Shaping a minibinder for a Porphyromonas DUF4160 protein

The binder covers a mixed surface on a DUF4160 domain-containing protein from Porphyromonas: a helical face with both hydrophobic and charged side chains, and the loops beside it. All structures and outcomes here are computed, so any change in binding is a prediction and not a measurement.

Target sequence: MPTIFTLYGYRFMFYSNDHEPIHVHAIKGNSRAKFDLFPTVVLVSSSGVKAHELRLLEQIVVENRAHIIEQWLIYFNSDRRYERN

Starting binder, 93 residues: MSEEERKELIKKVKKLRRKSKKLIKRYYKLLAAGKIKKQPPGIGPQSGYLVYIAEYKMKKDVEKMSDKELEDDYRILTVVYNVLDKKVKKAEQ

Modelled complex:
Amino acid sequence: MPTIFTLYGYRFMFYSNDHEPIHVHAIKGNSRAKFDLFPTVVLVSSSGVKAHELRLLEQIVVENRAHIIEQWLIYFNSDRRYERN
Amino acid sequence: MSEEERKELIKKVKKLRRKSKKLIKRYYKLLAAGKIKKQPPGIGPQSGYLVYIAEYKMKKDVEKMSDKELEDDYRILTVVYNVLDKKVKKAEQ
Repeated sequence: MPTIFTLYGYRFMFYSNDHEPIHVHAIKGNSRAKFDLFPTVVLVSSSGVKAHELRLLEQIVVENRAHIIEQWLIYFNSDRRYERN
Repeated sequence: MSEEERKELIKKVKKLRRKSKKLIKRYYKLLAAGKIKKQPPGIGPQSGYLVYIAEYKMKKDVEKMSDKELEDDYRILTVVYNVLDKKVKKAEQ
């Protein structure tokens, strides 16, 4: 399970069997939120996350949207074991 | 970023957009010929989704984009192009 980055105790990650649409999971203990990233950032679901933390998480996802999308596309479409570039 | 750096980035984005449009034409030709295979869930984006992302990114006038938007657009479209190019070449085999 690739972790893209960690911030404020949340791991921002995607699962190895994830699929389209591009999304990211923010996980901290039993707290979790899922955001779709394309064409815009949309909160899909959450559990155990206070409203002010949801707004913070959304801001973080918006600020890092391009990076997250890039990492998602690389992970699911690159031959990481064969990459010589 | 500097005005010169911005002008150079715009040139790169425009070039990448031209390459992407050509690649998408090849994709549509293959799709019409029935040569585009669907991938199982969990194996990455379908070629059609990559085309959707690329076409969406190319709608906005580069001259109206902020420096951050330009950098983000170039970053995303580069990866989308590279992934789609591999899939199209495979389908052409």

The binder's second helix lays Tyr52, Ile53, Tyr56 and Lys57 around target Phe38, while its Tyr49 meets target Glu20 and Ile22. Its third helix follows the target's helical face, and a loop carrying Pro45 reaches target Trp72. Each step makes one or more swaps in the reference, the best binder so far.

What does K86E do in the binder's third helix? The swap is predicted to be tolerated, and the reference stays. Lys86 has no lasting contact, and glutamate only grazes target Asn77. The binder's loop gains contacts with target Phe76, without evident benefit.

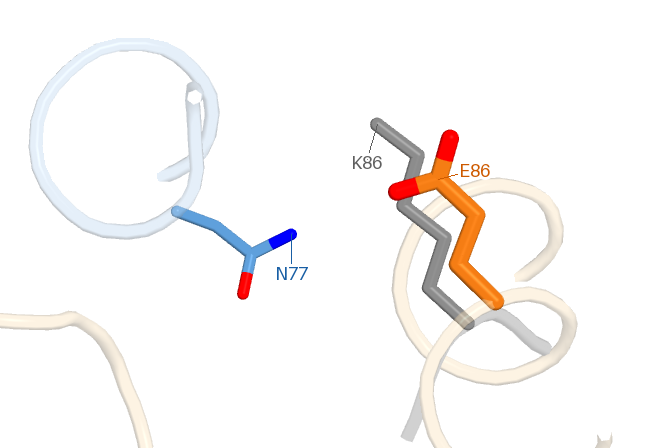
K86E beside target Asn77, with the old side chain gray, the new one orange and target residues blue. The close-ups each come from a single predicted structure, whose polar contacts are dashed; the text follows the consensus of the predictions, so the two can differ.

How does Q46R/L50Y/D72H fare? It ranks lower and is dropped. In the reference, loop residue Gln46 makes a backbone hydrogen bond to target Glu20, Leu50 brushes target Leu73, and Asp72 rests on target Ala66. The variant cannot be placed reliably, so its contacts are unknown and no single swap can be blamed.

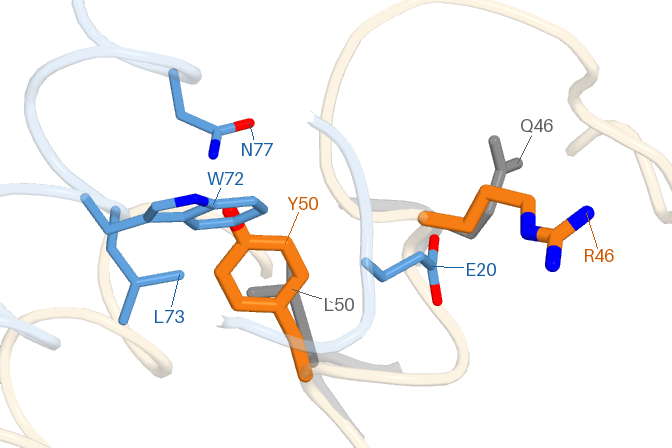
L50Y and Q46R laid onto the earlier pose, near target Glu20, Trp72, Leu73 and Asn77.

What follows from V83Q in the third helix? Predicted binding is greatly improved, and this becomes the reference. Valine leans only on target Asn77. Glutamine keeps that contact, lies against target Leu73 and hydrogen-bonds to its backbone, probably because it has both the reach and the amide that valine lacks. Binder Pro45 also gains target Phe76, and binder Lys87 hydrogen-bonds to target Ser78.

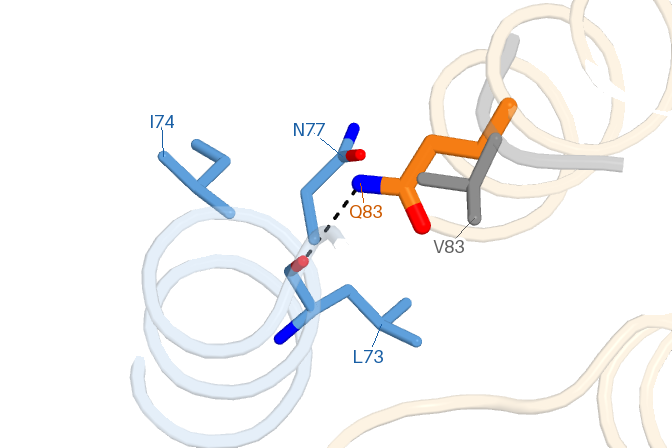
V83Q with target Leu73, Ile74 and Asn77.

What about Q83M at the same position? Predicted binding is weaker, so glutamine stays. Methionine still touches target Leu73 and Asn77, but its side chain cannot donate the hydrogen bond, and binder Lys87 loses its bond to target Ser78. Despite a new backbone bond from binder Gly44 to target Asp18, similar length without the amide seems insufficient.

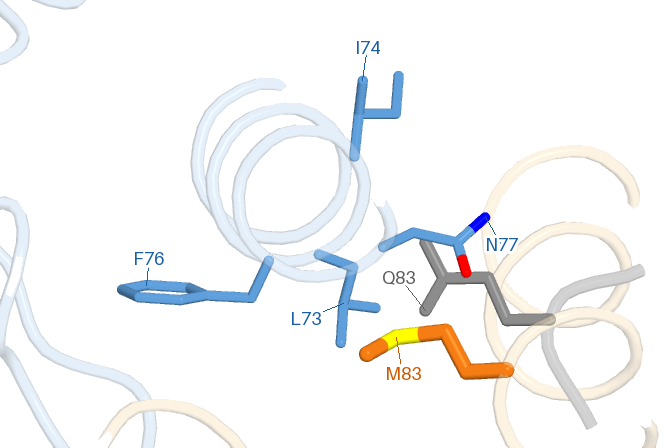
Q83M with target Leu73, Ile74, Phe76 and Asn77.

Does K15R, in the binder's first helix, matter? Predicted binding is essentially unchanged, and the swap is not kept. Both side chains are positive, and neither holds a contact with the target.

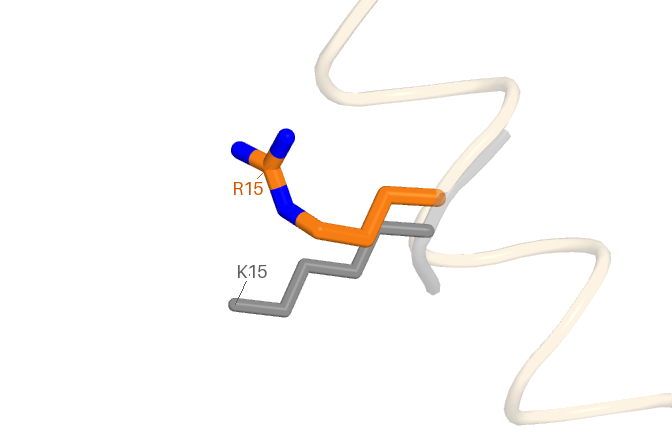
K15R, with no target residue close enough to draw.

What happens with Q39E/I43L/P45V in the binder's loop? The variant ranks far lower and is discarded. Position 39 stays out of contact, while position 43 moves from target Phe76 to His19. Pro45 touches target Trp72, Leu73, Phe76 and Asn77, but valine retains only Leu73. The binder shifts, losing the Gln46 bond to target Glu20 and the Ile53 contact with target Phe38. The combination may reshape the loop, though the swaps cannot be judged separately.

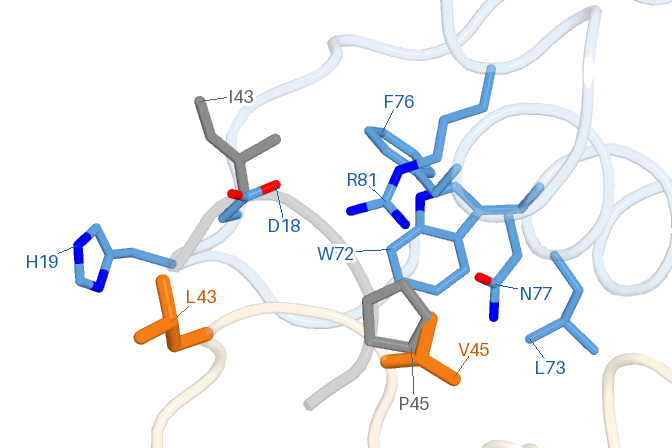
P45V and I43L among target residues including His19, Trp72, Leu73, Phe76 and Asn77.

How does L50Y behave alone? It is predicted to be damaging and is left behind. Tyrosine, on the second helix, presses against target Leu73, which leucine only skims. However, binder Pro45 loses Leu73 and binder Lys87 loses target Ser78, so the larger ring may gain its contact at the expense of others.

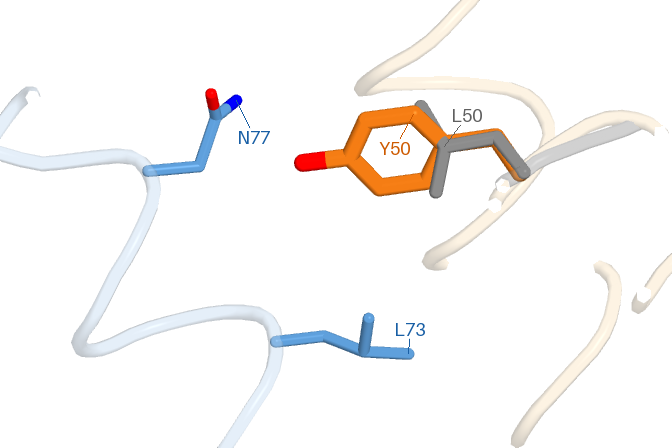
L50Y with target Leu73 and Asn77.

What is the effect of R75N in the third helix? Predicted binding is sharply reduced, and arginine stays. Arg75 forms a salt bridge with target Glu70 and a hydrogen bond with target His67, lying against both. Short, neutral asparagine holds neither. The binder shifts and loses other contacts, including Ile53 with target Phe38, which suggests that the arginine anchors the pose.

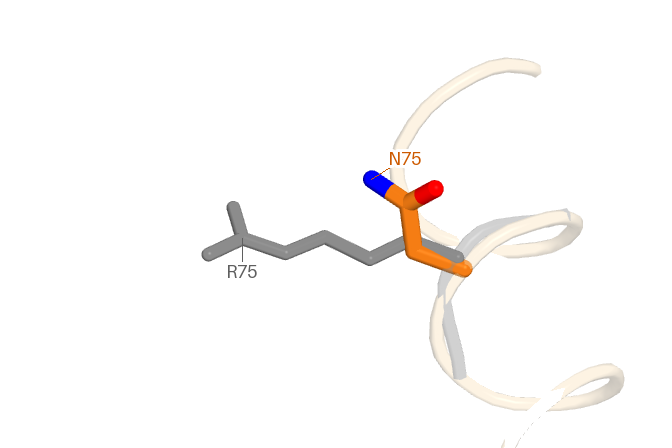
R75N with the old binder laid onto the new pose, and no target residue close enough to draw.

Where does Q46R/K57R/K86R lead? Predicted binding is much weaker, and the reference stands. Arg46 touches target Glu20 without the former backbone hydrogen bond. Lys57 lies on target Phe38, near the like charge of target Arg65, whereas Arg57 pairs with target Glu70. Position 86 trades a faint touch of target Asp79 for one of Tyr82. The binder sits differently, so the new salt bridge belongs to another arrangement and is no simple addition.

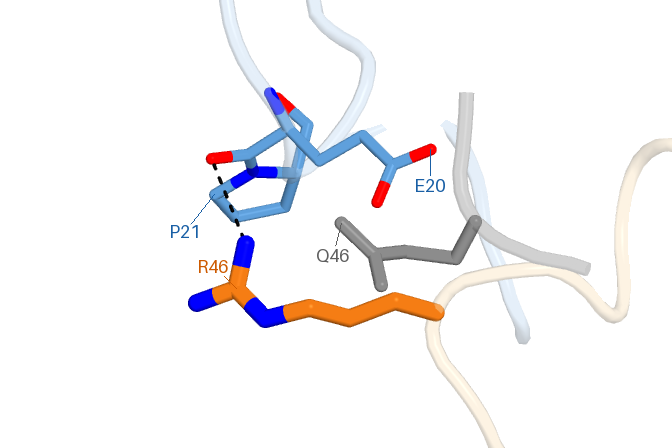
Q46R near target Glu20 and Pro21, with the old binder laid onto the new pose.

What comes of Q39E/P45V/K57L? The combination is predicted to be advantageous and becomes the reference. Glu39 makes no lasting contact, and Val45 keeps target Trp72 and Phe76 while giving up Leu73 and Asn77. Leu57 preserves the contact with target Phe38 and removes a positive charge near target Arg65. Relief of that repulsion is a plausible explanation, but K57L is not tested alone. The two loop swaps also appeared in a much poorer variant, so context evidently matters.

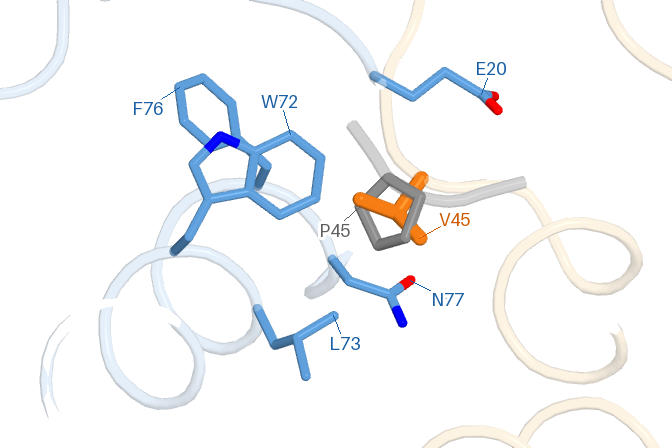
P45V with target Glu20, Trp72, Leu73, Phe76 and Asn77.

What does K86E do in this background? It ranks about level with the reference and is not adopted. Once again, a lysine without a lasting partner gives way to a glutamate that just brushes target Asn77. Charge at this peripheral position seems to matter little.

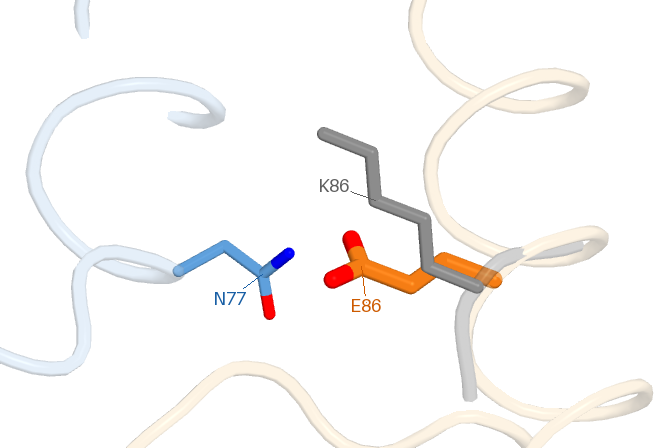
K86E next to target Asn77.

How does E39Q/V45L/L57F compare? Predicted binding is reduced, and the reference holds. Position 39 remains out of contact, Phe57 meets target Phe38 as leucine does, and Leu45 adds target Leu73 and Asn77 to Trp72 and Phe76. The contacts do not explain the decline, but touching more residues is no guarantee of a better design.

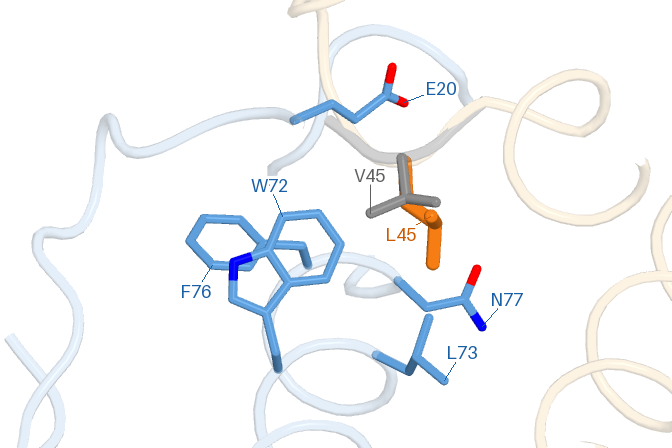
V45L with target Glu20, Trp72, Leu73, Phe76 and Asn77.

What does Q83R bring? The variant ranks lower, so Gln83 remains. Arginine keeps the hydrogen bond to the backbone of target Leu73, but lies against target Asn77 in place of Leu73. Taken with the methionine result, this suggests that the position needs both the bond and a close fit on Leu73, although the added charge could also contribute.

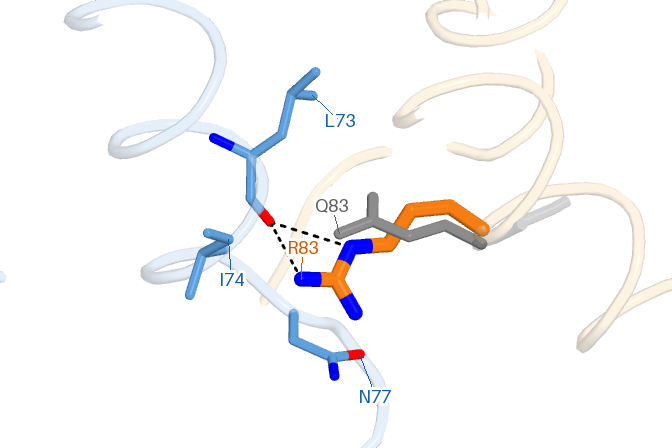
Q83R with target Leu73, Ile74 and Asn77.

And Y56K/V80I/Q83E? These swaps together are predicted to be severely damaging, and none is kept. Lys56 retains target Phe38 but loses the tyrosine's contact with target Pro39. Ile80 meets target Leu73 more fully than valine does. Binder Glu83 touches target Asn77 and loses Leu73, as expected of a carboxylate that cannot donate a hydrogen bond to a backbone carbonyl. That loss fits the other results at this position, though the blame may be shared.

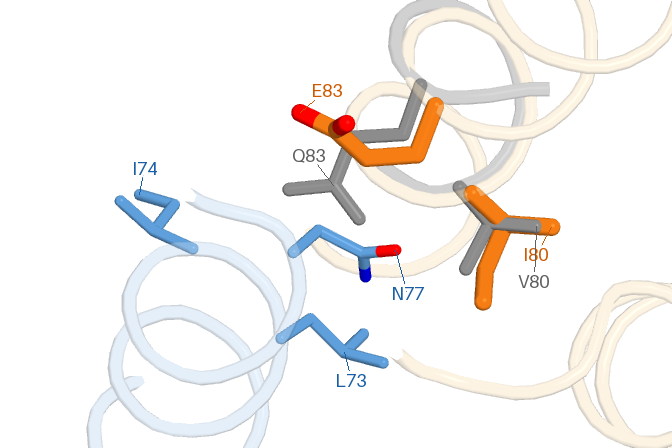
Q83E and V80I with target Leu73, Ile74 and Asn77.

What does I43L do by itself? Predicted binding stays about the same, and the reference is retained. Ile43 has no lasting contact here, while leucine lightly touches target Phe76, Ser78 and Arg80. New backbone hydrogen bonds, from binder Gly42 to target Arg80 and binder Val45 to target Asn77, bring no clear gain.

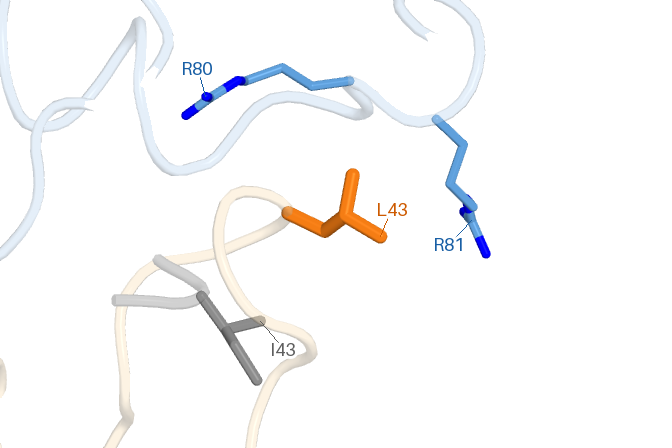
I43L near target Arg80 and Arg81, with the old binder laid onto the new pose.

How does the second helix take Y56W? The swap is predicted to be tolerated, but is not carried forward. Tryptophan covers target Phe38 and Pro39 just as tyrosine does, so either aromatic ring appears to suit this nonpolar patch.

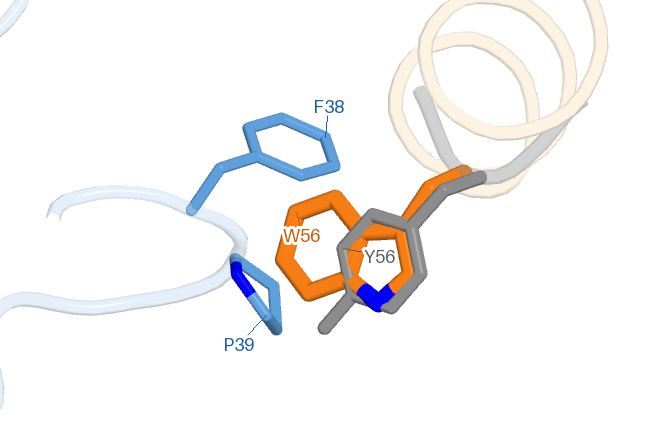
Y56W with target Phe38 and Pro39.

The best design overall carries Q39E/P45V/K57L/V83Q. It ranks far above the starting binder, and its interface is predicted with confidence.

Final binder: MSEEERKELIKKVKKLRRKSKKLIKRYYKLLAAGKIKKEPPGIGVQSGYLVYIAEYLMKKDVEKMSDKELEDDYRILTVVYNQLDKKVKKAEQ

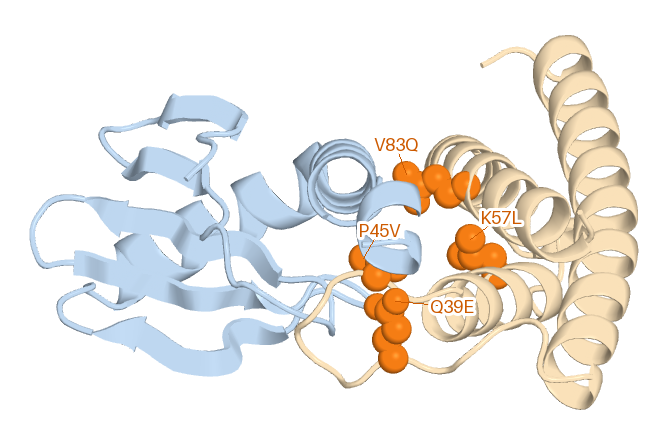
The whole final complex, with the target pale blue, the binder pale orange and the side chains that differ from the start as orange spheres.

The predictions favor two polar anchors on the binder's third helix: Arg75, long and positive, paired with target Glu70, and Gln83, a neutral amide that both lies on target Leu73 and bonds to its backbone. Binder Ile76 and Val79 supply hydrophobic contact with target Ala66, Ile69 and Leu73, and binder Lys87 pairs with target Glu83, though these positions are not varied.

Around target Phe38, the favored design offers binder Tyr52, Ile53, an aromatic ring at 56 and leucine at 57, which keeps positive charge away from target Arg65. Binder Tyr49 hydrogen-bonds to the backbone of target Ile22, and binder Val45 covers target Trp72 and Phe76. The preferences at 45 and 57 rest on combined swaps and are less certain.

The predictions argue against asparagine at binder position 75, tyrosine at 50, valine, methionine or arginine at 83, and combinations that displace the binder. The swaps tried alone at 15, 43 and 86 make little predicted difference.